# Fitting a minibinder to an acyl-CoA thioesterase

On the surface of this acyl-CoA thioesterase from Pseudomonadota, the open edge of a β-strand runs alongside a helix bearing both polar and hydrophobic side chains. A 78-residue minibinder covers this patch, mainly with its first helix and second strand.

Target sequence: MSVPETSLEFNIVMQVRDYECDQGGVVNNAVYFNYCEHARHEFLKTLGIDFAEFARRRINFVVVRSELDYKASLVSGDVFSVSVRFERVSRLRFMFHQTIHRQSDDKRICEAKVFAAIVDENGRPCMPDEIAKIVGPVPTK

Starting binder: SPEPELKLDPSDPEYEWVRRAVRRFQRRNRDSVRRLVKRGLLREQEIVLRRPDGIIVRLLVRYDDDGNVAEVEAEIER

Predicted starting complex, target first:
């Protein structure tokens, strides 16, 4: 019987496509942003967040800062995982911690910290009730 | 279509790497950024890239009203 995975960590498995690479077969740096963004989107859907509903309410996640730490490269055909850990870092700010690992050798490819806020139609930071229920109280130091 | 203004010393050894990174970022992210900019929700973004060789590239990306990258301030830390 395997040890249960933590309920707070989300992972998806993806595969590099040829069109995501340059002529040498190496994934372009901008593509890692897309892998991470896709994983965040899928993660938030698992929490019951309806992005069409958010759009109708004119509220959005806005990324204010991204830190990407490139450790190694992916090439065409590589199978990899993207993790997502989502946490509240202050009253109105969130951080997604994401790691990309190559499946064949479990090598860490990229680590990302993505700092975000949710904004209303006026661009003001807000905390929707459904999100507040998910993330819980403001963390103490 | 106009290229973003890259504020980085052209003699910096990493100039071309940064320029290519910015152009690829712009091409890939145009649609999502454009939607947020037109709604007034995004004007600029910070990006920190930590390379395997230890070089850190810090970018401050500023968008024009159409959601194109208009200007990038780049700082290279070795």
């Amino acid at each position: 019987m395997s040890v249960p995975e933590t309920s707070l960590e989300f992972n998806i498995v993806m595969q590099v496509r040829d069109y995501e690479c340059d002529q040498g077969g190496v994934v372009n740096n901008a593509v890692y942003f897309n892998y991470c963004e896709h994983a965040r989107h899928e993660f938030l859907k698992t929490l019951g967040i309806d992005f069409a509903e958010f759009a109708r309410r004119r509220i959005n996640f806005v990324v204010v800062r991204s830190e990407l730490d490139y450790k190694a490269s992916l090439v065409s055909g590589d199978v990899f995982s993207v993790s997502v850990r989502f946490e509240r870092v202050s009253r109105l700010r969130f951080m997604f911690h994401q790691t990309i690992h190559r499946q064949s050798d479990d090598k860490r490819i990229c680590e990302a910290k993505v700092f975000a806020a949710i904004v209303d139609e006026n661009g003001r930071p807000c905390m929707p009730d459904e999100i507040a229920k998910i993330v819980g109280p403001v963390p103490t130091k | 279509s106009p290229e973003p203004e890259l504020k980085l010393d052209p003699s910096d050894p990493e100039y071309e790497w940064v320029r290519r990174a910015v152009r690829r970022f712009q091409r890939r992210n145009r649609d999502s950024v454009r939607r947020l900019v037109k709604r007034g929700l995004l004007r600029e973004q910070e990006i920190v890239l930590r390379r395997p060789d230890g070089i850190i590239v810090r970018l401050l990306v500023r968008y024009d009203d159409d959601g194109n990258v208009a200007e990038v301030e780049a700082e290279i830390e070795r």

Every structure and every effect on binding here comes from computation, not experiment. Each round makes one substitution in the baseline, the best design so far.

## Round 1: R28→E

Tighter or looser binding after R28→E? Prediction: much tighter.

In the binder's first helix, R28 rests against target N34, whereas glutamate only grazes target A30, V31 and N34. Elsewhere, binder Q45 gains a hydrogen bond to target S66, and binder P52 leaves target K71. With glutamate touching so little, the gain may come from removing a poorly suited arginine. E28 joins the baseline.

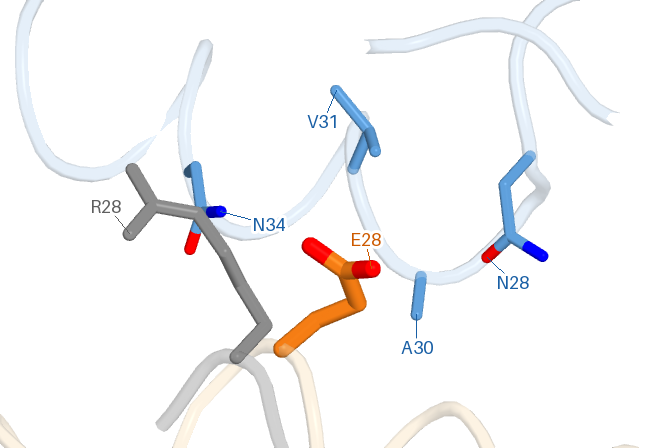
R28→E beside target N28, A30, V31 and N34, with the old side chain gray, the new one orange and target residues blue. In every panel, a dashed line is a polar contact in that particular model; the discussion ignores those that don't recur across predictions.

## Round 2: E28→Y

Is binding to the target diminished in the E28→Y variant? Prediction: no, it is enhanced.

Tyrosine packs against target V31 and hydrogen-bonds to the backbone of target Y19, while its own backbone bonds to target N34. Binder S32 and R39 also gain hydrogen bonds, to target E37 and N60 respectively. A large ring with a polar tip seems to fill space that glutamate leaves open. Y28 is carried forward.

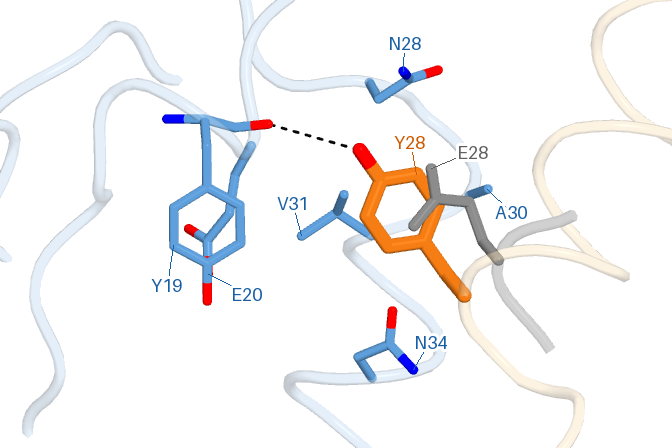
E28→Y with target Y19, E20, N28, A30, V31 and N34.

## Round 3: I47→Y

Would I47→Y make the binder better? Prediction: probably not; it looks unchanged.

I47, on the binder's second strand, lies against target F33. Tyrosine keeps that hydrophobic contact and reaches target S66 too. Other contacts come and go: binder W17 meets target N29 and Y70, while binder L42 leaves target V62. The exchange appears even, and I47 stays.

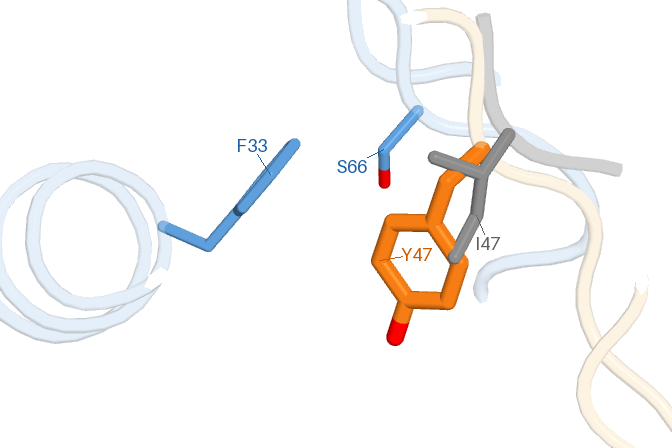
I47→Y next to target F33 and S66.

## Round 4: I47→P

Does I47→P tighten or loosen binding? Prediction: it loosens it greatly.

The variant cannot be placed reliably on the target, so there are no new contacts to compare with isoleucine's packing on target F33. Proline lacks a backbone NH and fits poorly within β-strands. It probably distorts the stretch where binder E46 and V48 pair with the target's backbone.

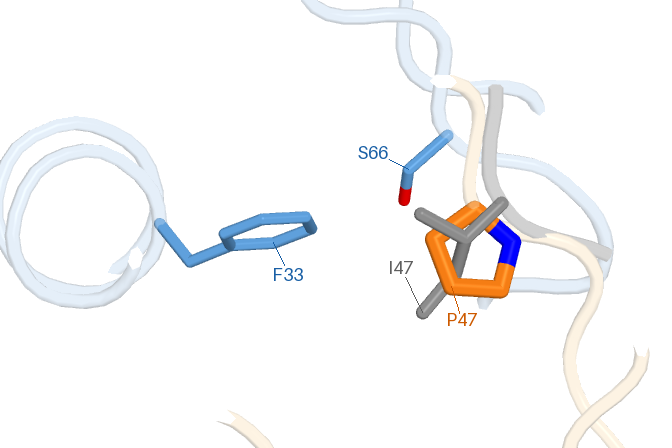
I47→P laid onto the baseline's pose, with target F33 and S66.

## Round 5: E46→R

Is binding diminished in the E46→R variant? Prediction: yes, severely.

Binder E46 makes backbone hydrogen bonds with target V64 and S66, and its side chain lies along target R65, forming a salt bridge. With arginine, no dependable bound arrangement emerges. The likely cause is that an attractive charge pair becomes a repulsive one.

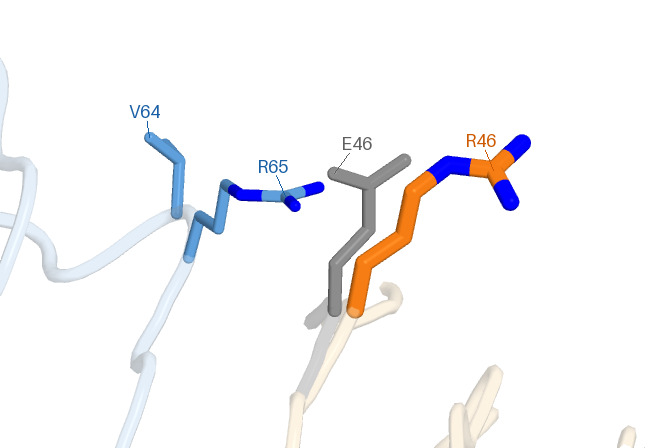
E46→R superimposed on the baseline's pose, with target V64 and R65.

## Round 6: Q45→Y

Would Q45→Y improve the binder? Prediction: probably not; it looks far worse.

Locally, the second strand looks fine: tyrosine keeps glutamine's hydrogen bond to target S66 and adds packing against target V63, R65 and S66. But the binder's helix, despite some new contacts, loses those of F25 with target F33, Y28 with target V31 and S32 with target E37. The bulky ring may change how the whole binder sits.

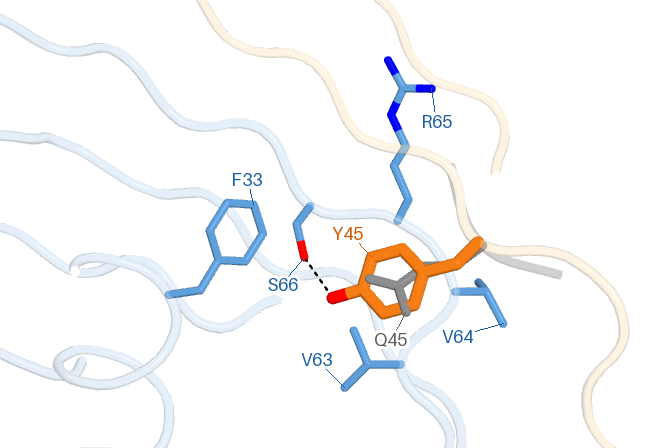
Q45→Y among target F33, V63, V64, R65 and S66.

## Round 7: E46→K

Tighter or looser binding with E46→K? Prediction: much looser.

Lysine removes the acidic partner of target R65 and, like arginine, leaves the binder's placement uncertain. Two positive side chains giving the same result strengthens the case that charge matters here.

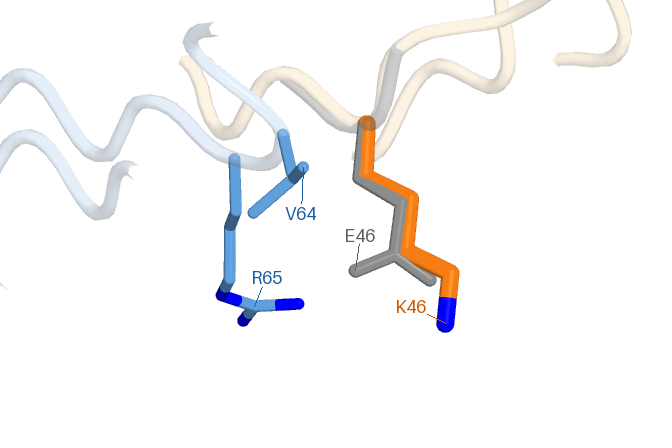
E46→K laid onto the baseline's pose, beside target V64 and R65.

## Round 8: P52→E

Does P52→E diminish binding? Prediction: no, it stays about the same.

In the loop after the binder's second strand, P52 leans on target Y70. Glutamate instead pairs backbones with target Y70, packs against target K71 and hydrogen-bonds to the backbone of target A72. Binder R30 also gains a salt bridge to target E37. These additions bring no clear benefit, perhaps because the loop gives up proline's rigidity, and P52 remains.

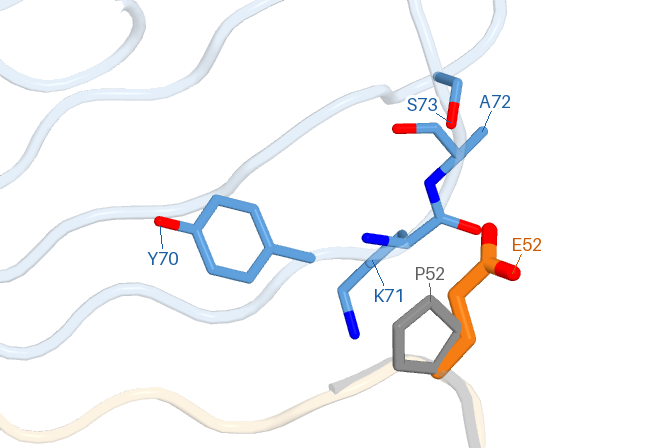
P52→E alongside target Y70, K71, A72 and S73.

## Round 9: Q45→D

Would Q45→D make a better binder? Prediction: probably not; it looks worse.

The shorter aspartate loses the hydrogen bond to target S66 and only brushes target V63, V64 and R65. Binder E46 also loses its backbone bond to target V64, and binder L42 its contact with target V62. This end of the strand pairing appears to fray.

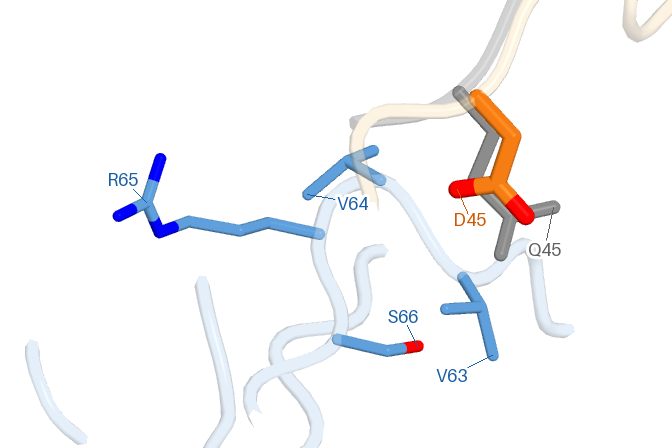
Q45→D facing target V63, V64, R65 and S66.

## Round 10: R24→Y

Tighter or looser binding after R24→Y? Prediction: neither, really.

At this position in the binder's first helix, arginine and tyrosine both rest against target N28. Nearby, binder F25 gains contact with target A30, and binder R30 with target N34 and E37. Still, one large side chain seems to serve about as well as the other, and the baseline holds.

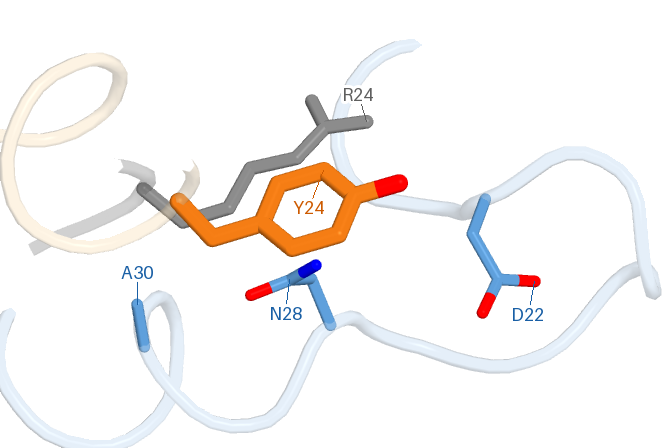
R24→Y near target D22, N28 and A30.

## Round 11: E46→H

Is binding diminished in the E46→H variant? Prediction: yes, greatly.

Histidine preserves the backbone bonds to target V64 and S66 and the packing against target R65, but the salt bridge is gone. Binder Q45 also moves its hydrogen bond from target S66 to the backbone of target V63. With the strands still paired, the missing negative charge is the likeliest explanation.

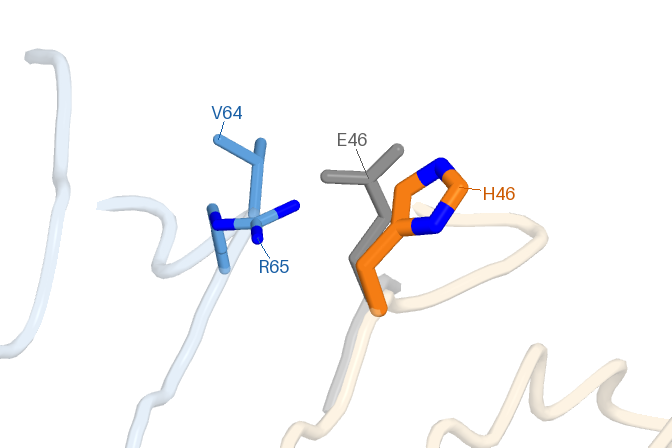
E46→H opposite target V64 and R65.

## Round 12: R39→L

Would R39→L make the binder better? Prediction: probably not; it looks much the same.

R39, at the end of the binder's first helix, hydrogen-bonds to target N60. Leucine makes no lasting contact with the target, but binder R35 picks up a bond to that same asparagine, which may compensate. The baseline keeps R39.

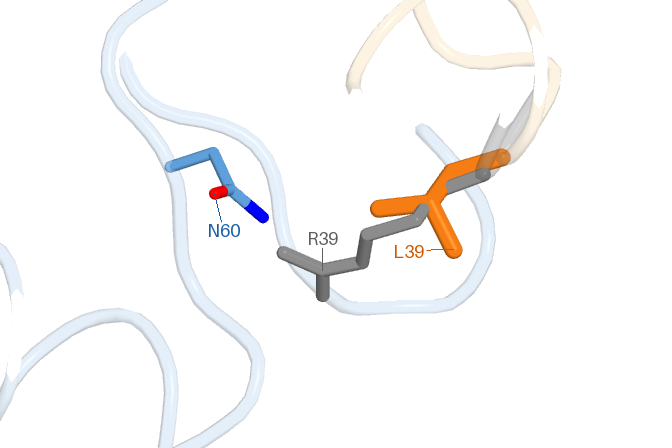
R39→L with target N60.

## Round 13: R51→A

Is binding tighter or looser after R51→A? Prediction: looser.

Arginine and alanine alike, at the end of the binder's second strand, only skim target Y70. Binder Q45 loses its bond to target S66, but that also happens in variants that fare no worse. The contacts do not explain this result.

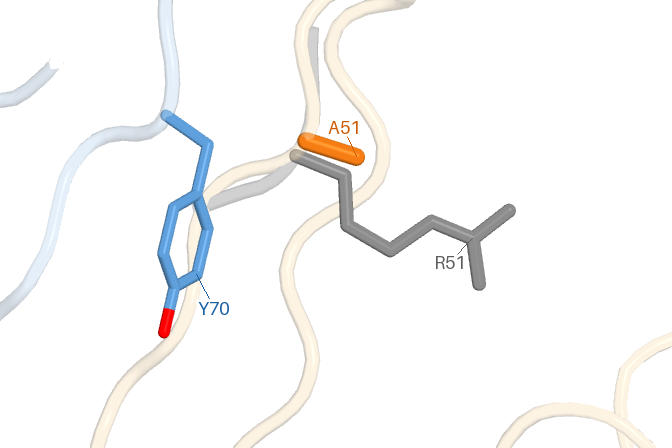
R51→A near target Y70.

## Round 14: R50→H

Is binding weakened in the R50→H variant? Prediction: no, it is essentially unchanged.

Histidine does what arginine does on this binder strand, pairing its backbone with target L68 and Y70 and lying against target D69. The position seems to work largely through its backbone. With no clear gain, R50 stays.

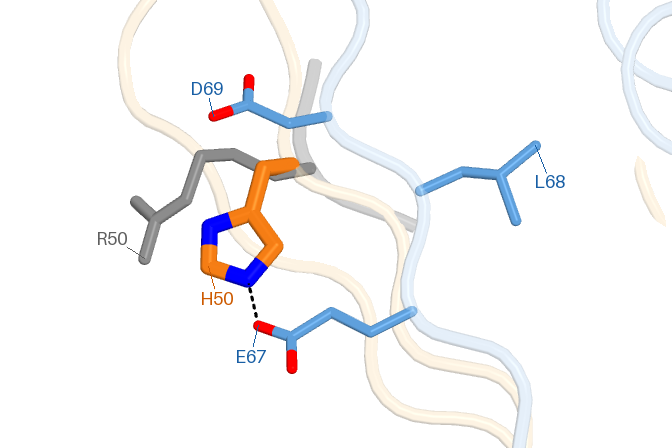
R50→H across from target E67, L68 and D69.

## Round 15: E46→Y

Would E46→Y improve the binder? Prediction: probably not; it looks worse.

Tyrosine retains the backbone pairing with target V64 and S66 and lies along target R65, but cannot form glutamate's salt bridge. The penalty is smaller than with histidine, for reasons the contacts leave unclear. Aromatic packing apparently does not replace the charge pair.

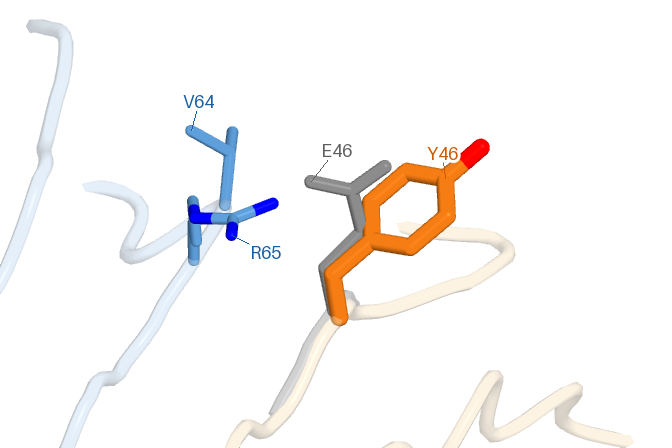
E46→Y beside target V64 and R65.

## Round 16: R24→D

Tighter or looser binding after R24→D? Prediction: tighter.

Aspartate keeps arginine's packing against target N28 and adds a hydrogen bond to it. A short carboxylate is a good acceptor for an asparagine amide, so this close polar pairing plausibly supplies what tyrosine does not. D24 joins Y28 in the baseline.

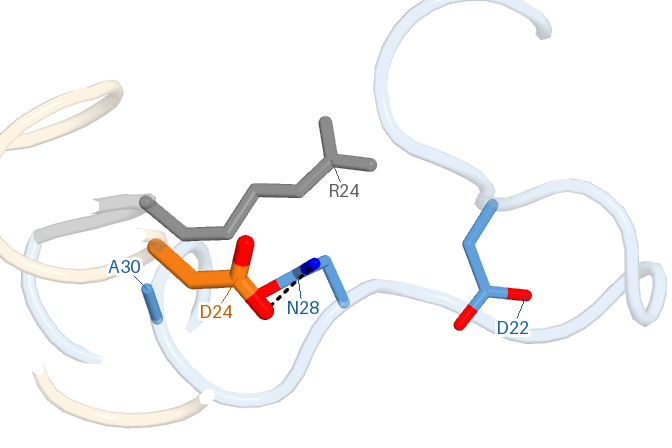
R24→D with target D22, N28 and A30.

## Round 17: R39→S

Is binding diminished in the R39→S variant? Prediction: no, it holds about level.

The small serine gives up arginine's hydrogen bond to target N60 and finds no stable partner on the target. This time no replacement contact appears, suggesting that the bond contributes little. The baseline is unchanged.

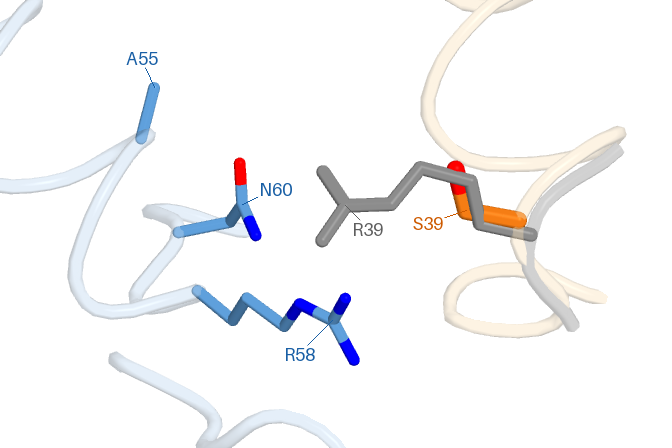
R39→S near target A55, R58 and N60.

## Round 18: R39→E

Would R39→E make the binder better? Prediction: probably not; it looks unchanged.

An acid might seem a natural match for nearby target R58. Yet glutamate settles into no consistent target contact, and arginine's bond to target N60 is lost. The position appears indifferent even to charge reversal, and R39 is retained.

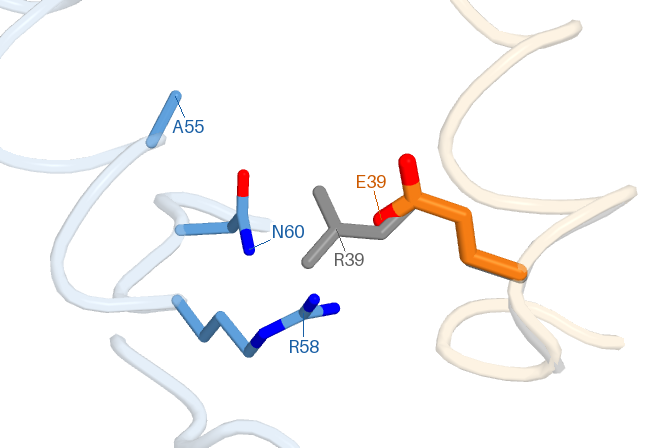
R39→E with target A55, R58 and N60.

## Round 19: D24→L

Tighter or looser binding after D24→L? Prediction: neither, really.

Leucine packs against target N28 without aspartate's hydrogen bond. Meanwhile, binder R20 and Y28 gain bonds to that asparagine, Y28 also bonds to the backbone of target Y19, and binder N29 loses its bond to target N34. Neighbors may therefore be able to take over aspartate's polar role. D24 stays.

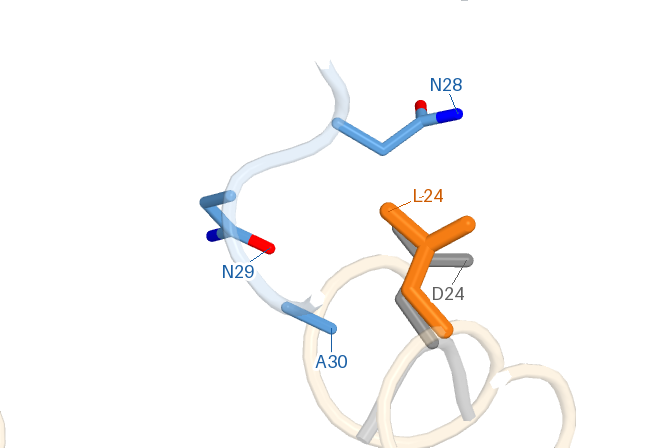
D24→L beside target N28, N29 and A30.

## The final design

The best design overall is R24→D/R28→Y, which is predicted to bind far better than the starting binder.

Final sequence: SPEPELKLDPSDPEYEWVRRAVRDFQRYNRDSVRRLVKRGLLREQEIVLRRPDGIIVRLLVRYDDDGNVAEVEAEIER

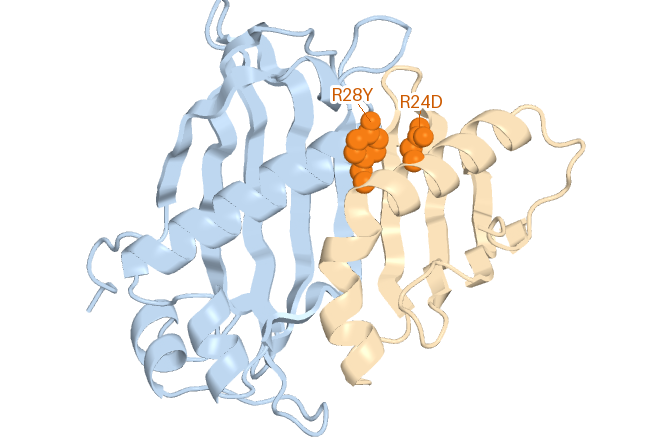
The whole final complex, with the target pale blue, the binder pale orange and the side chains from R24→D/R28→Y as orange spheres.

## What this target wants from a binder

The predictions favor a binder that extends the target's β-sheet, with the backbones of binder E46, V48 and R50 pairing along target V64, S66, L68 and Y70. The clearest side-chain preference is glutamate at binder position 46, opposite target R65: every replacement tried does worse. Binder F25, I47 and L49 form a hydrophobic cluster around target F33, where position 47 also accepts tyrosine.

On the binder's helix, the predictions favor tyrosine at 28, lying against target N28, A30 and V31, over glutamate and especially arginine. At binder position 24, facing target N28, aspartate beats arginine and leucine does about as well as aspartate, so a negative charge seems optional. Binder positions 39, 50 and 52 tolerate the substitutions tried.

The binder changes to avoid, by these predictions, are positive or aromatic side chains at 46, proline at 47, tyrosine or aspartate in place of Q45, and alanine in place of R51. Extra contacts alone are a poor guide: the favored designs keep the strands paired, the salt bridge to target R65 intact and the helix seated alongside.